# Nanobody design against a Lacal_2735 family protein

Target, a Lacal_2735 family protein from Nonlabens dokdonensis: MLTMQKNPDTFHTDLTQLERLEKRYCSLMKQSFEAALKDRDYSDALNDKALEIKEDIDLIRSKICSD

Starting nanobody (numbered sequentially along the chain): QVQLQESGGGLVQAGGSLRLSCAASGGAVSELTMAWFRQAPGKAREFAAGIYSYDGSTDYEDSVKGRFTISRDNAKNTMYLQMNSLKPEDTAVYYCAAIYSEYKRPLSNEGRYKYWGKGTQVTVSS

Here is the predicted structure of the unmutated complex.
Amino acid sequence: MLTMQKNPDTFHTDLTQLERLEKRYCSLMKQSFEAALKDRDYSDALNDKALEIKEDIDLIRSKICSD
Amino acid sequence: QVQLQESGGGLVQAGGSLRLSCAASGGAVSELTMAWFRQAPGKAREFAAGIYSYDGSTDYEDSVKGRFTISRDNAKNTMYLQMNSLKPEDTAVYYCAAIYSEYKRPLSNEGRYKYWGKGTQVTVSS
Repeated sequence: MLTMQKNPDTFHTDLTQLERLEKRYCSLMKQSFEAALKDRDYSDALNDKALEIKEDIDLIRSKICSD
Repeated sequence: QVQLQESGGGLVQAGGSLRLSCAASGGAVSELTMAWFRQAPGKAREFAAGIYSYDGSTDYEDSVKGRFTISRDNAKNTMYLQMNSLKPEDTAVYYCAAIYSEYKRPLSNEGRYKYWGKGTQVTVSS
């Protein structure tokens, strides 16, 4: 358990979202790599989506680690 | 690459209705957080309506609440804005915007959207 003092309800919600989004990001990156030689445009679209999901992850991590 | 194309704008009498369309390609509207922004002549672009990707929940600017309805049709890969009871102050260029975001950031934050259409003119005459 993290030791930082945060609003408990918000903190748990953010951790749940972070876990979900990290799994989502890994899945999208795996799909992008698997598609790279077969369909470059589809692979690039998956990569773009993954990078935008990464921005959500970074935002939540920054929120959790503030203060 | 996600590309967005608006259509359905035009000239309409006050009290009338229009439905704007935002056709997407290069990405699925079911996976995009999307919004409509509008810019009246000489004014900053402002949020009108938005829809979150993962739960489909919506938000509206107070001035359009009850008159505008945002929706999407996943089969046609298109987002819509149904505009009823139009007023001259609704005159603006309407833009659709999108981002792959699965976290509930404010829909009104213009700077977070990566993909933008070129806009469609709506003119409401009295």

All structures and binding effects described here were computed, not measured.

## The middle of CDR3

The E102M design was predicted to bind far more weakly than the starting nanobody, the initial baseline. Binder E102 had formed salt bridges with target R20 and R24, rested against R24 and I53, and made backbone hydrogen bonds to R20 and D56. Methionine gave no reliable pose, probably because a neutral side chain cannot pair with the arginines.

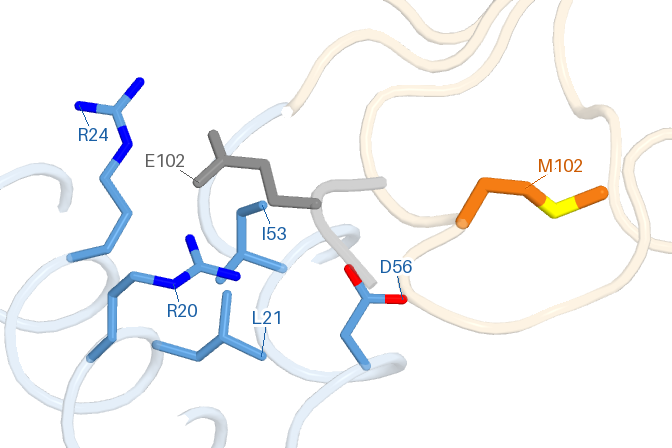
E102M overlaid on the earlier pose near target R20, R24, I53 and D56, with the old side chain gray, the new one orange and target residues blue. Only one of the repeated predictions is pictured each time, with dashes for its possible hydrogen bonds; the text goes by what most predictions agree on, which may be fewer bonds.

Next door, S101I also ranked far lower. The serine had hydrogen-bonded to target D56, which the bulkier, nonpolar isoleucine side chain cannot do, and the complex could not be modelled with confidence.

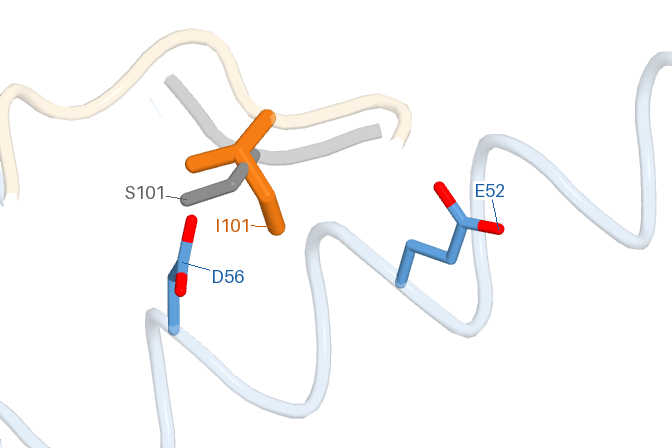
S101I with target E52 and D56.

Y100I was expected to be a weaker binder. The tyrosine had lain against target K49 and E52, with a backbone hydrogen bond to E52. Isoleucine left the pose uncertain, perhaps because a branched chain covers those long side chains less well than a flat ring.

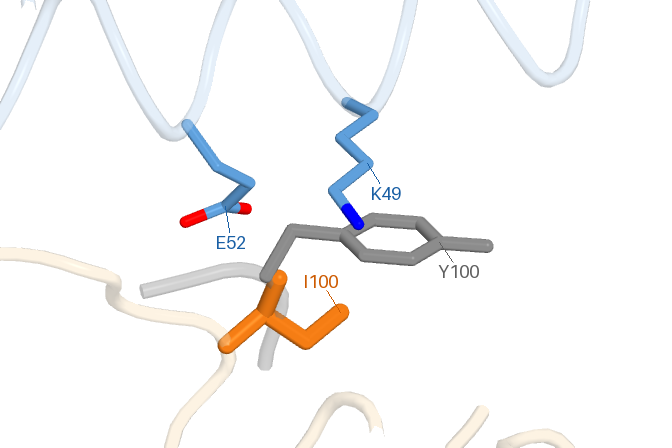
Y100I with target K49 and E52.

With S101D, predicted binding was much weaker, and no dependable pose emerged. The mutation replaced the hydroxyl that bonded to target D56 with a larger, negatively charged group, which would probably repel it.

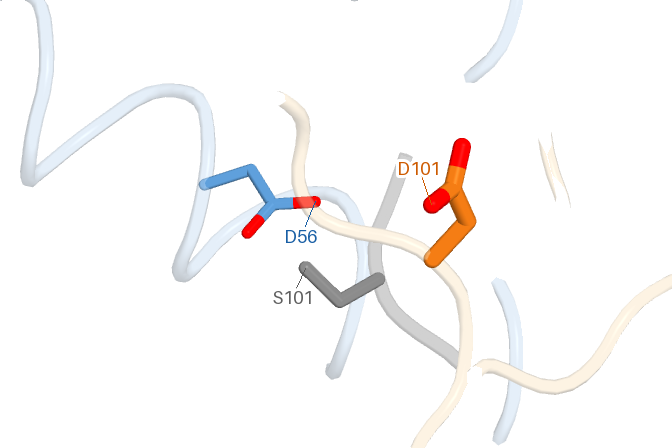
S101D overlaid on the earlier pose beside target D56.

## CDR3 around target E52

I99V was predicted to bind more tightly and became the baseline. Both isoleucine and valine only grazed target E52, so the benefit seemed indirect. Binder E31 gained a backbone hydrogen bond to target K49, binder Y100 reached target D48, and binder E102 met K49, while binder R105 left target L59. The smaller side chain may have let the loop settle differently.

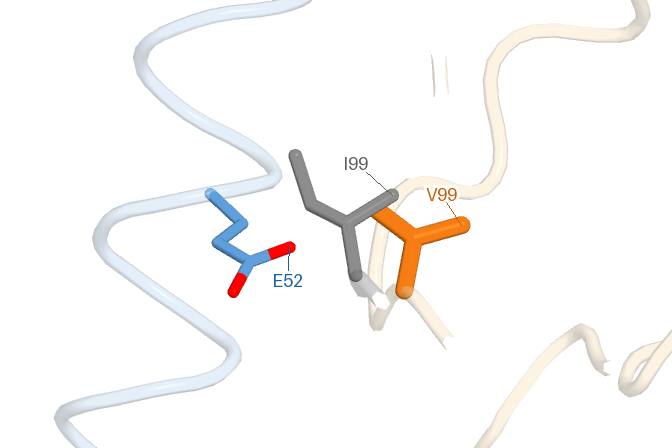
I99V beside target E52.

S101H ranked far below this baseline. Histidine touched target E52, E55 and D56 and hydrogen-bonded to E55, but lacked serine's hydrogen bond to D56 and its backbone bond to E52. The contacts gained with I99V also disappeared. Touching more residues evidently did not make up for losing serine's fit.

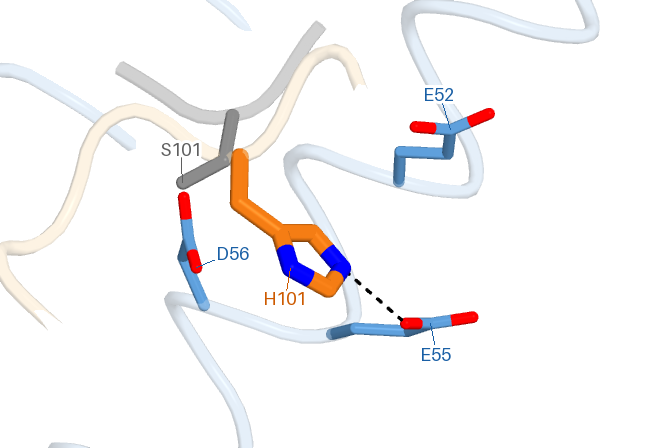
S101H among target E52, E55 and D56.

Y115H was expected to be a stronger binder and was carried forward. Like tyrosine, histidine leaned on target E52 and hydrogen-bonded to it. Binder V99 now sat against E52 and binder R105 returned to target L59, while binder E31 lost contacts with target R24 and K49. The smaller ring may have allowed a closer fit around E52, though the contacts did not settle the reason.

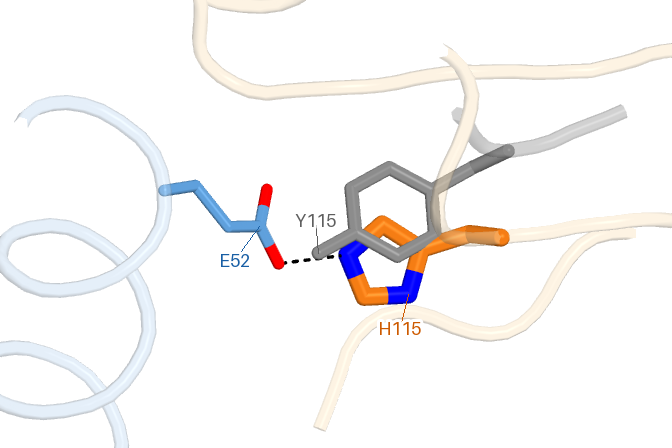
Y115H beside target E52.

## CDR3 along the target helix from K49 to K63

Y103L was predicted to bind more weakly. Leucine kept tyrosine's contacts with target D56, L59 and I60, but lost the contact with Q17, the hydrogen bonds to D14 and K63, and the backbone bond to D56. Binder E102 also lost its backbone bond to target R20, and binder R105 its salt bridge to D56. Hydrophobic contact alone seemed insufficient without tyrosine's reach and polar tip.

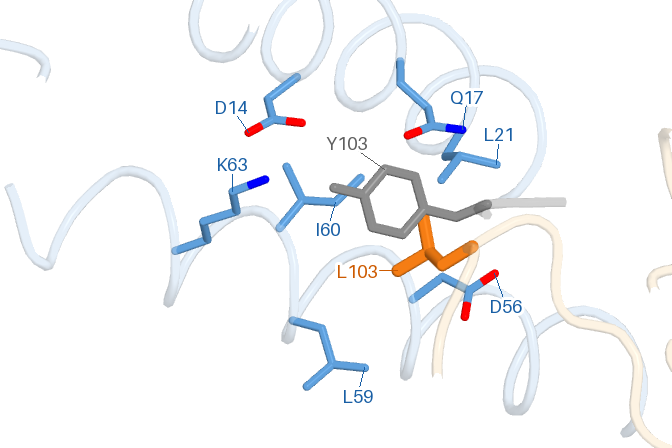
Y103L among target D14, Q17, D56, L59, I60 and K63.

The K114Q design ranked much lower. Glutamine still lay against target E52, but lysine's salt bridge to target E55 was gone. With no other contact changes, the positive charge was the likely missing ingredient on this acidic surface.

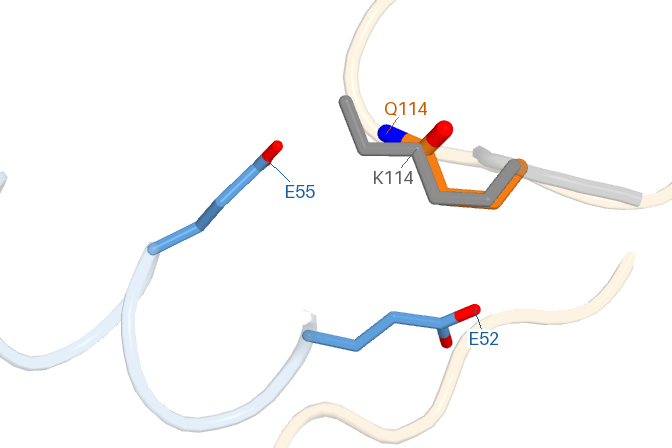
K114Q with target E52 and E55.

Y100F was expected to be a far weaker binder. Phenylalanine preserved the contacts with target K49 and E52, including the backbone hydrogen bond, so the contacts did not explain the cost of removing the hydroxyl.

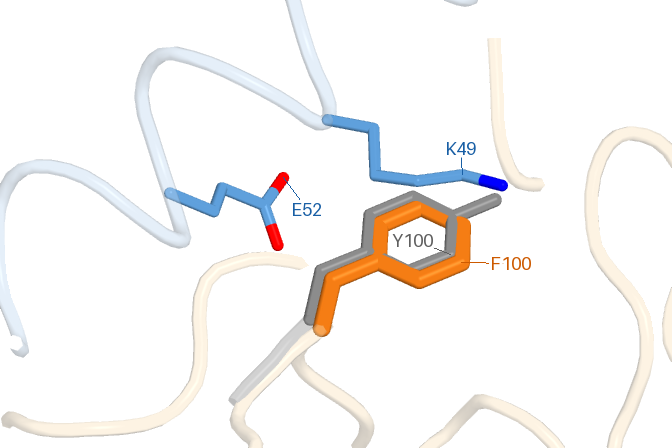
Y100F with target K49 and E52.

Y100D likewise fell far down the ranking, and its pose was uncertain. Aspartate removed the ring that had covered target K49 and E52, and probably brought an unwelcome negative charge near target D48 and E52.

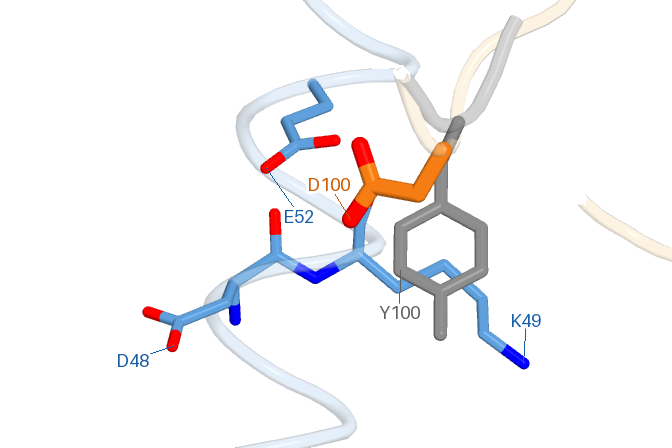
Y100D overlaid on the earlier pose near target D48, K49 and E52.

For V99E, much weaker binding was predicted. Where valine had rested on target E52, glutamate placed a like charge close to it, a plausible source of repulsion. Binder H115 stopped leaning on E52, and binder E102 lost its backbone bond to target D56. Gains elsewhere, including a salt bridge from E102 to target K49, did not compensate.

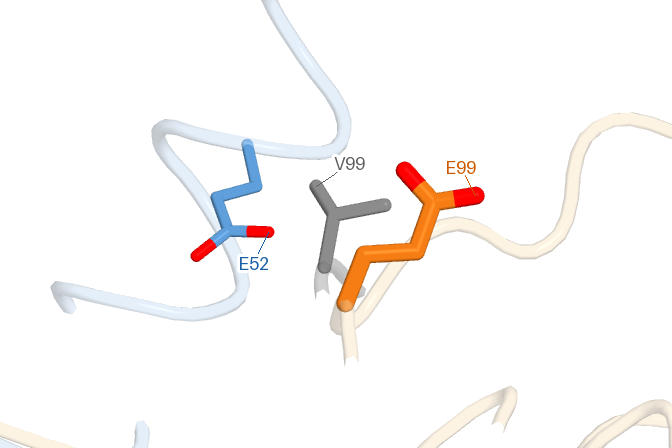
V99E beside target E52.

Y100P ranked far lower, with no trustworthy pose. Proline lacks both the aromatic ring and a backbone NH, and it constrains the loop. Any of these could have upset tyrosine's former contacts with target K49 and E52.

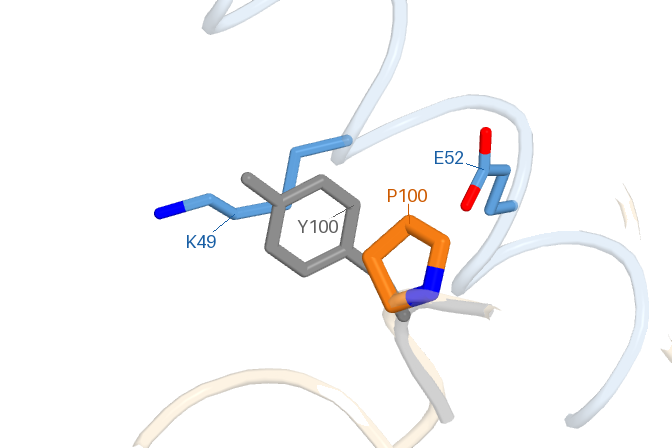
Y100P overlaid on the earlier pose near target K49 and E52.

S101Y was predicted to bind much more weakly and could not be placed reliably. Tyrosine has a hydroxyl, but holds it much farther from the backbone than the serine that bonded to target D56. Every replacement tried here was larger than serine, suggesting limited room.

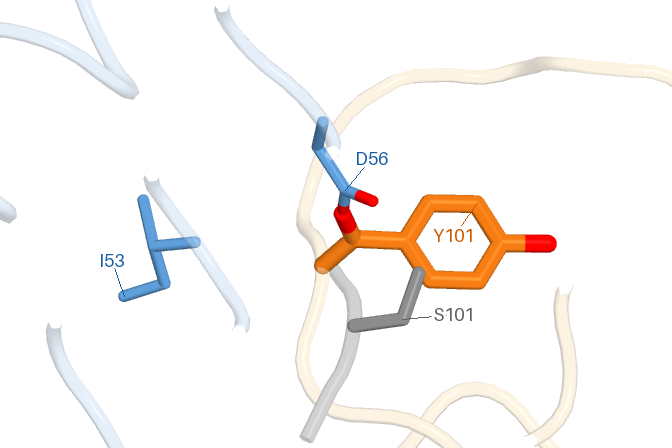
S101Y with target I53 and D56.

R105F ranked higher and became the new baseline. Arginine had formed a salt bridge with target D56 and lain against L59, whereas phenylalanine merely brushed L59. Binder R112 now joined the interface, with a salt bridge and close contact to target E55 and a hydrogen bond to the E52 backbone. Binder Y103 gave up its bonds to target D14 and K63 and its contact with L59. The gain probably came from R112 engaging the acidic patch, rather than from the new ring itself.

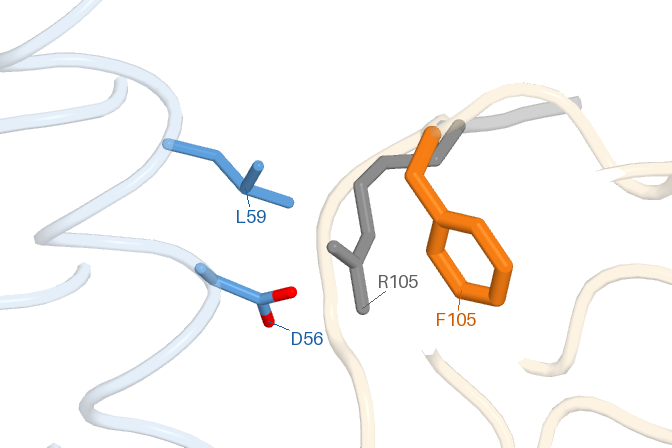
R105F with target D56 and L59.

Tried again on this baseline, Y100F ranked about the same. The ring once more kept its contacts with target K49 and E52 and the backbone bond to E52. The hydroxyl's value therefore seemed to depend on the rest of the loop. Tyrosine was retained.

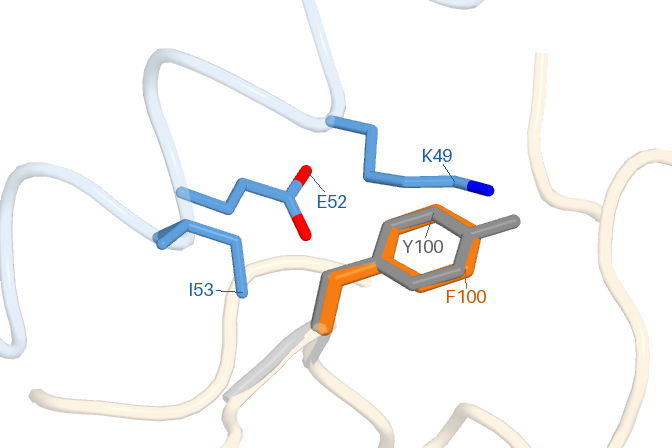
Y100F with target K49, E52 and I53.

## CDR2 and the far end of CDR3

Y54A, in CDR2, left predicted binding essentially unchanged and was not kept. Tyrosine had only skimmed target R20, and alanine made no lasting contact, while binder Y103 regained target L59. This position appeared to contribute little.

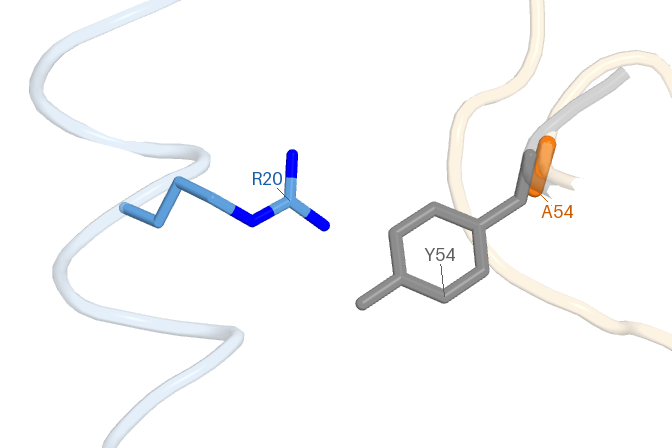
Y54A near target R20.

R112I was expected to be a much weaker binder. Arginine had formed salt bridges with target E55 and D56 and bonded to the E52 backbone, whereas isoleucine made no persistent contact. Binder Y103 recovered its bonds to target D14 and K63, and binder F105 met target D56, but binder E102 no longer rested against target R24. The result supported the idea that R112 had become an anchor.

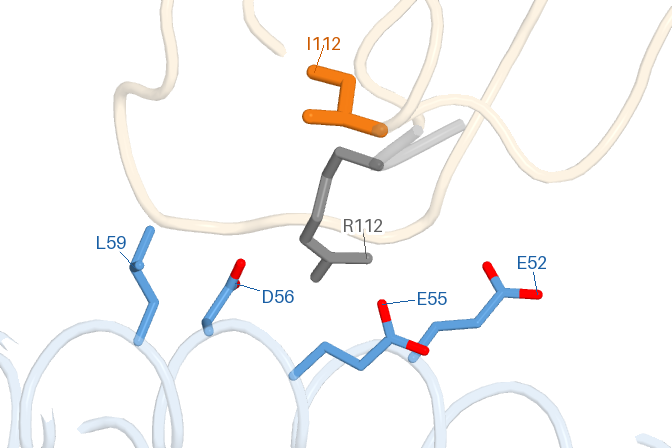
R112I with target E52, E55, D56 and L59.

## What this target wants from a binder

The best design carried I99V/R105F/Y115H. It was predicted to bind far more tightly than the starting nanobody, and its interface was modelled with confidence.

Its sequence: QVQLQESGGGLVQAGGSLRLSCAASGGAVSELTMAWFRQAPGKAREFAAGIYSYDGSTDYEDSVKGRFTISRDNAKNTMYLQMNSLKPEDTAVYYCAAVYSEYKFPLSNEGRYKHWGKGTQVTVSS

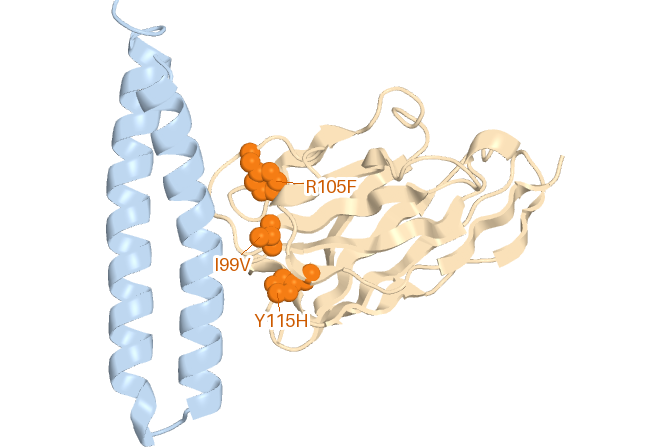
The final complex, with the target pale blue, the binder pale orange and the side chains that differ from the start as orange spheres.

The predictions favored a CDR3 that matched the charges on the target's helices. Binder E102 supplied an acid for target R20 and R24, while binder R112 and K114 supplied positive charge for the patch around target E55 and D56. Phenylalanine at binder 105 was preferred to arginine, apparently because R112 could then engage.

Between those charges, the predictions favored a small serine at binder 101 to bond with target D56, and an aromatic ring at binder 100 over target K49 and E52, with tyrosine the safer choice. Tyrosine at binder 103 suited target Q17, D56 and I60. Beside target E52, the compact valine and histidine were preferred at binder 99 and 115.

The changes to avoid were neutralizing binder 102, 112 or 114, enlarging 101, removing the ring at 100 or 103, and placing acids at 99 to 101, where they faced the target's own acidic residues.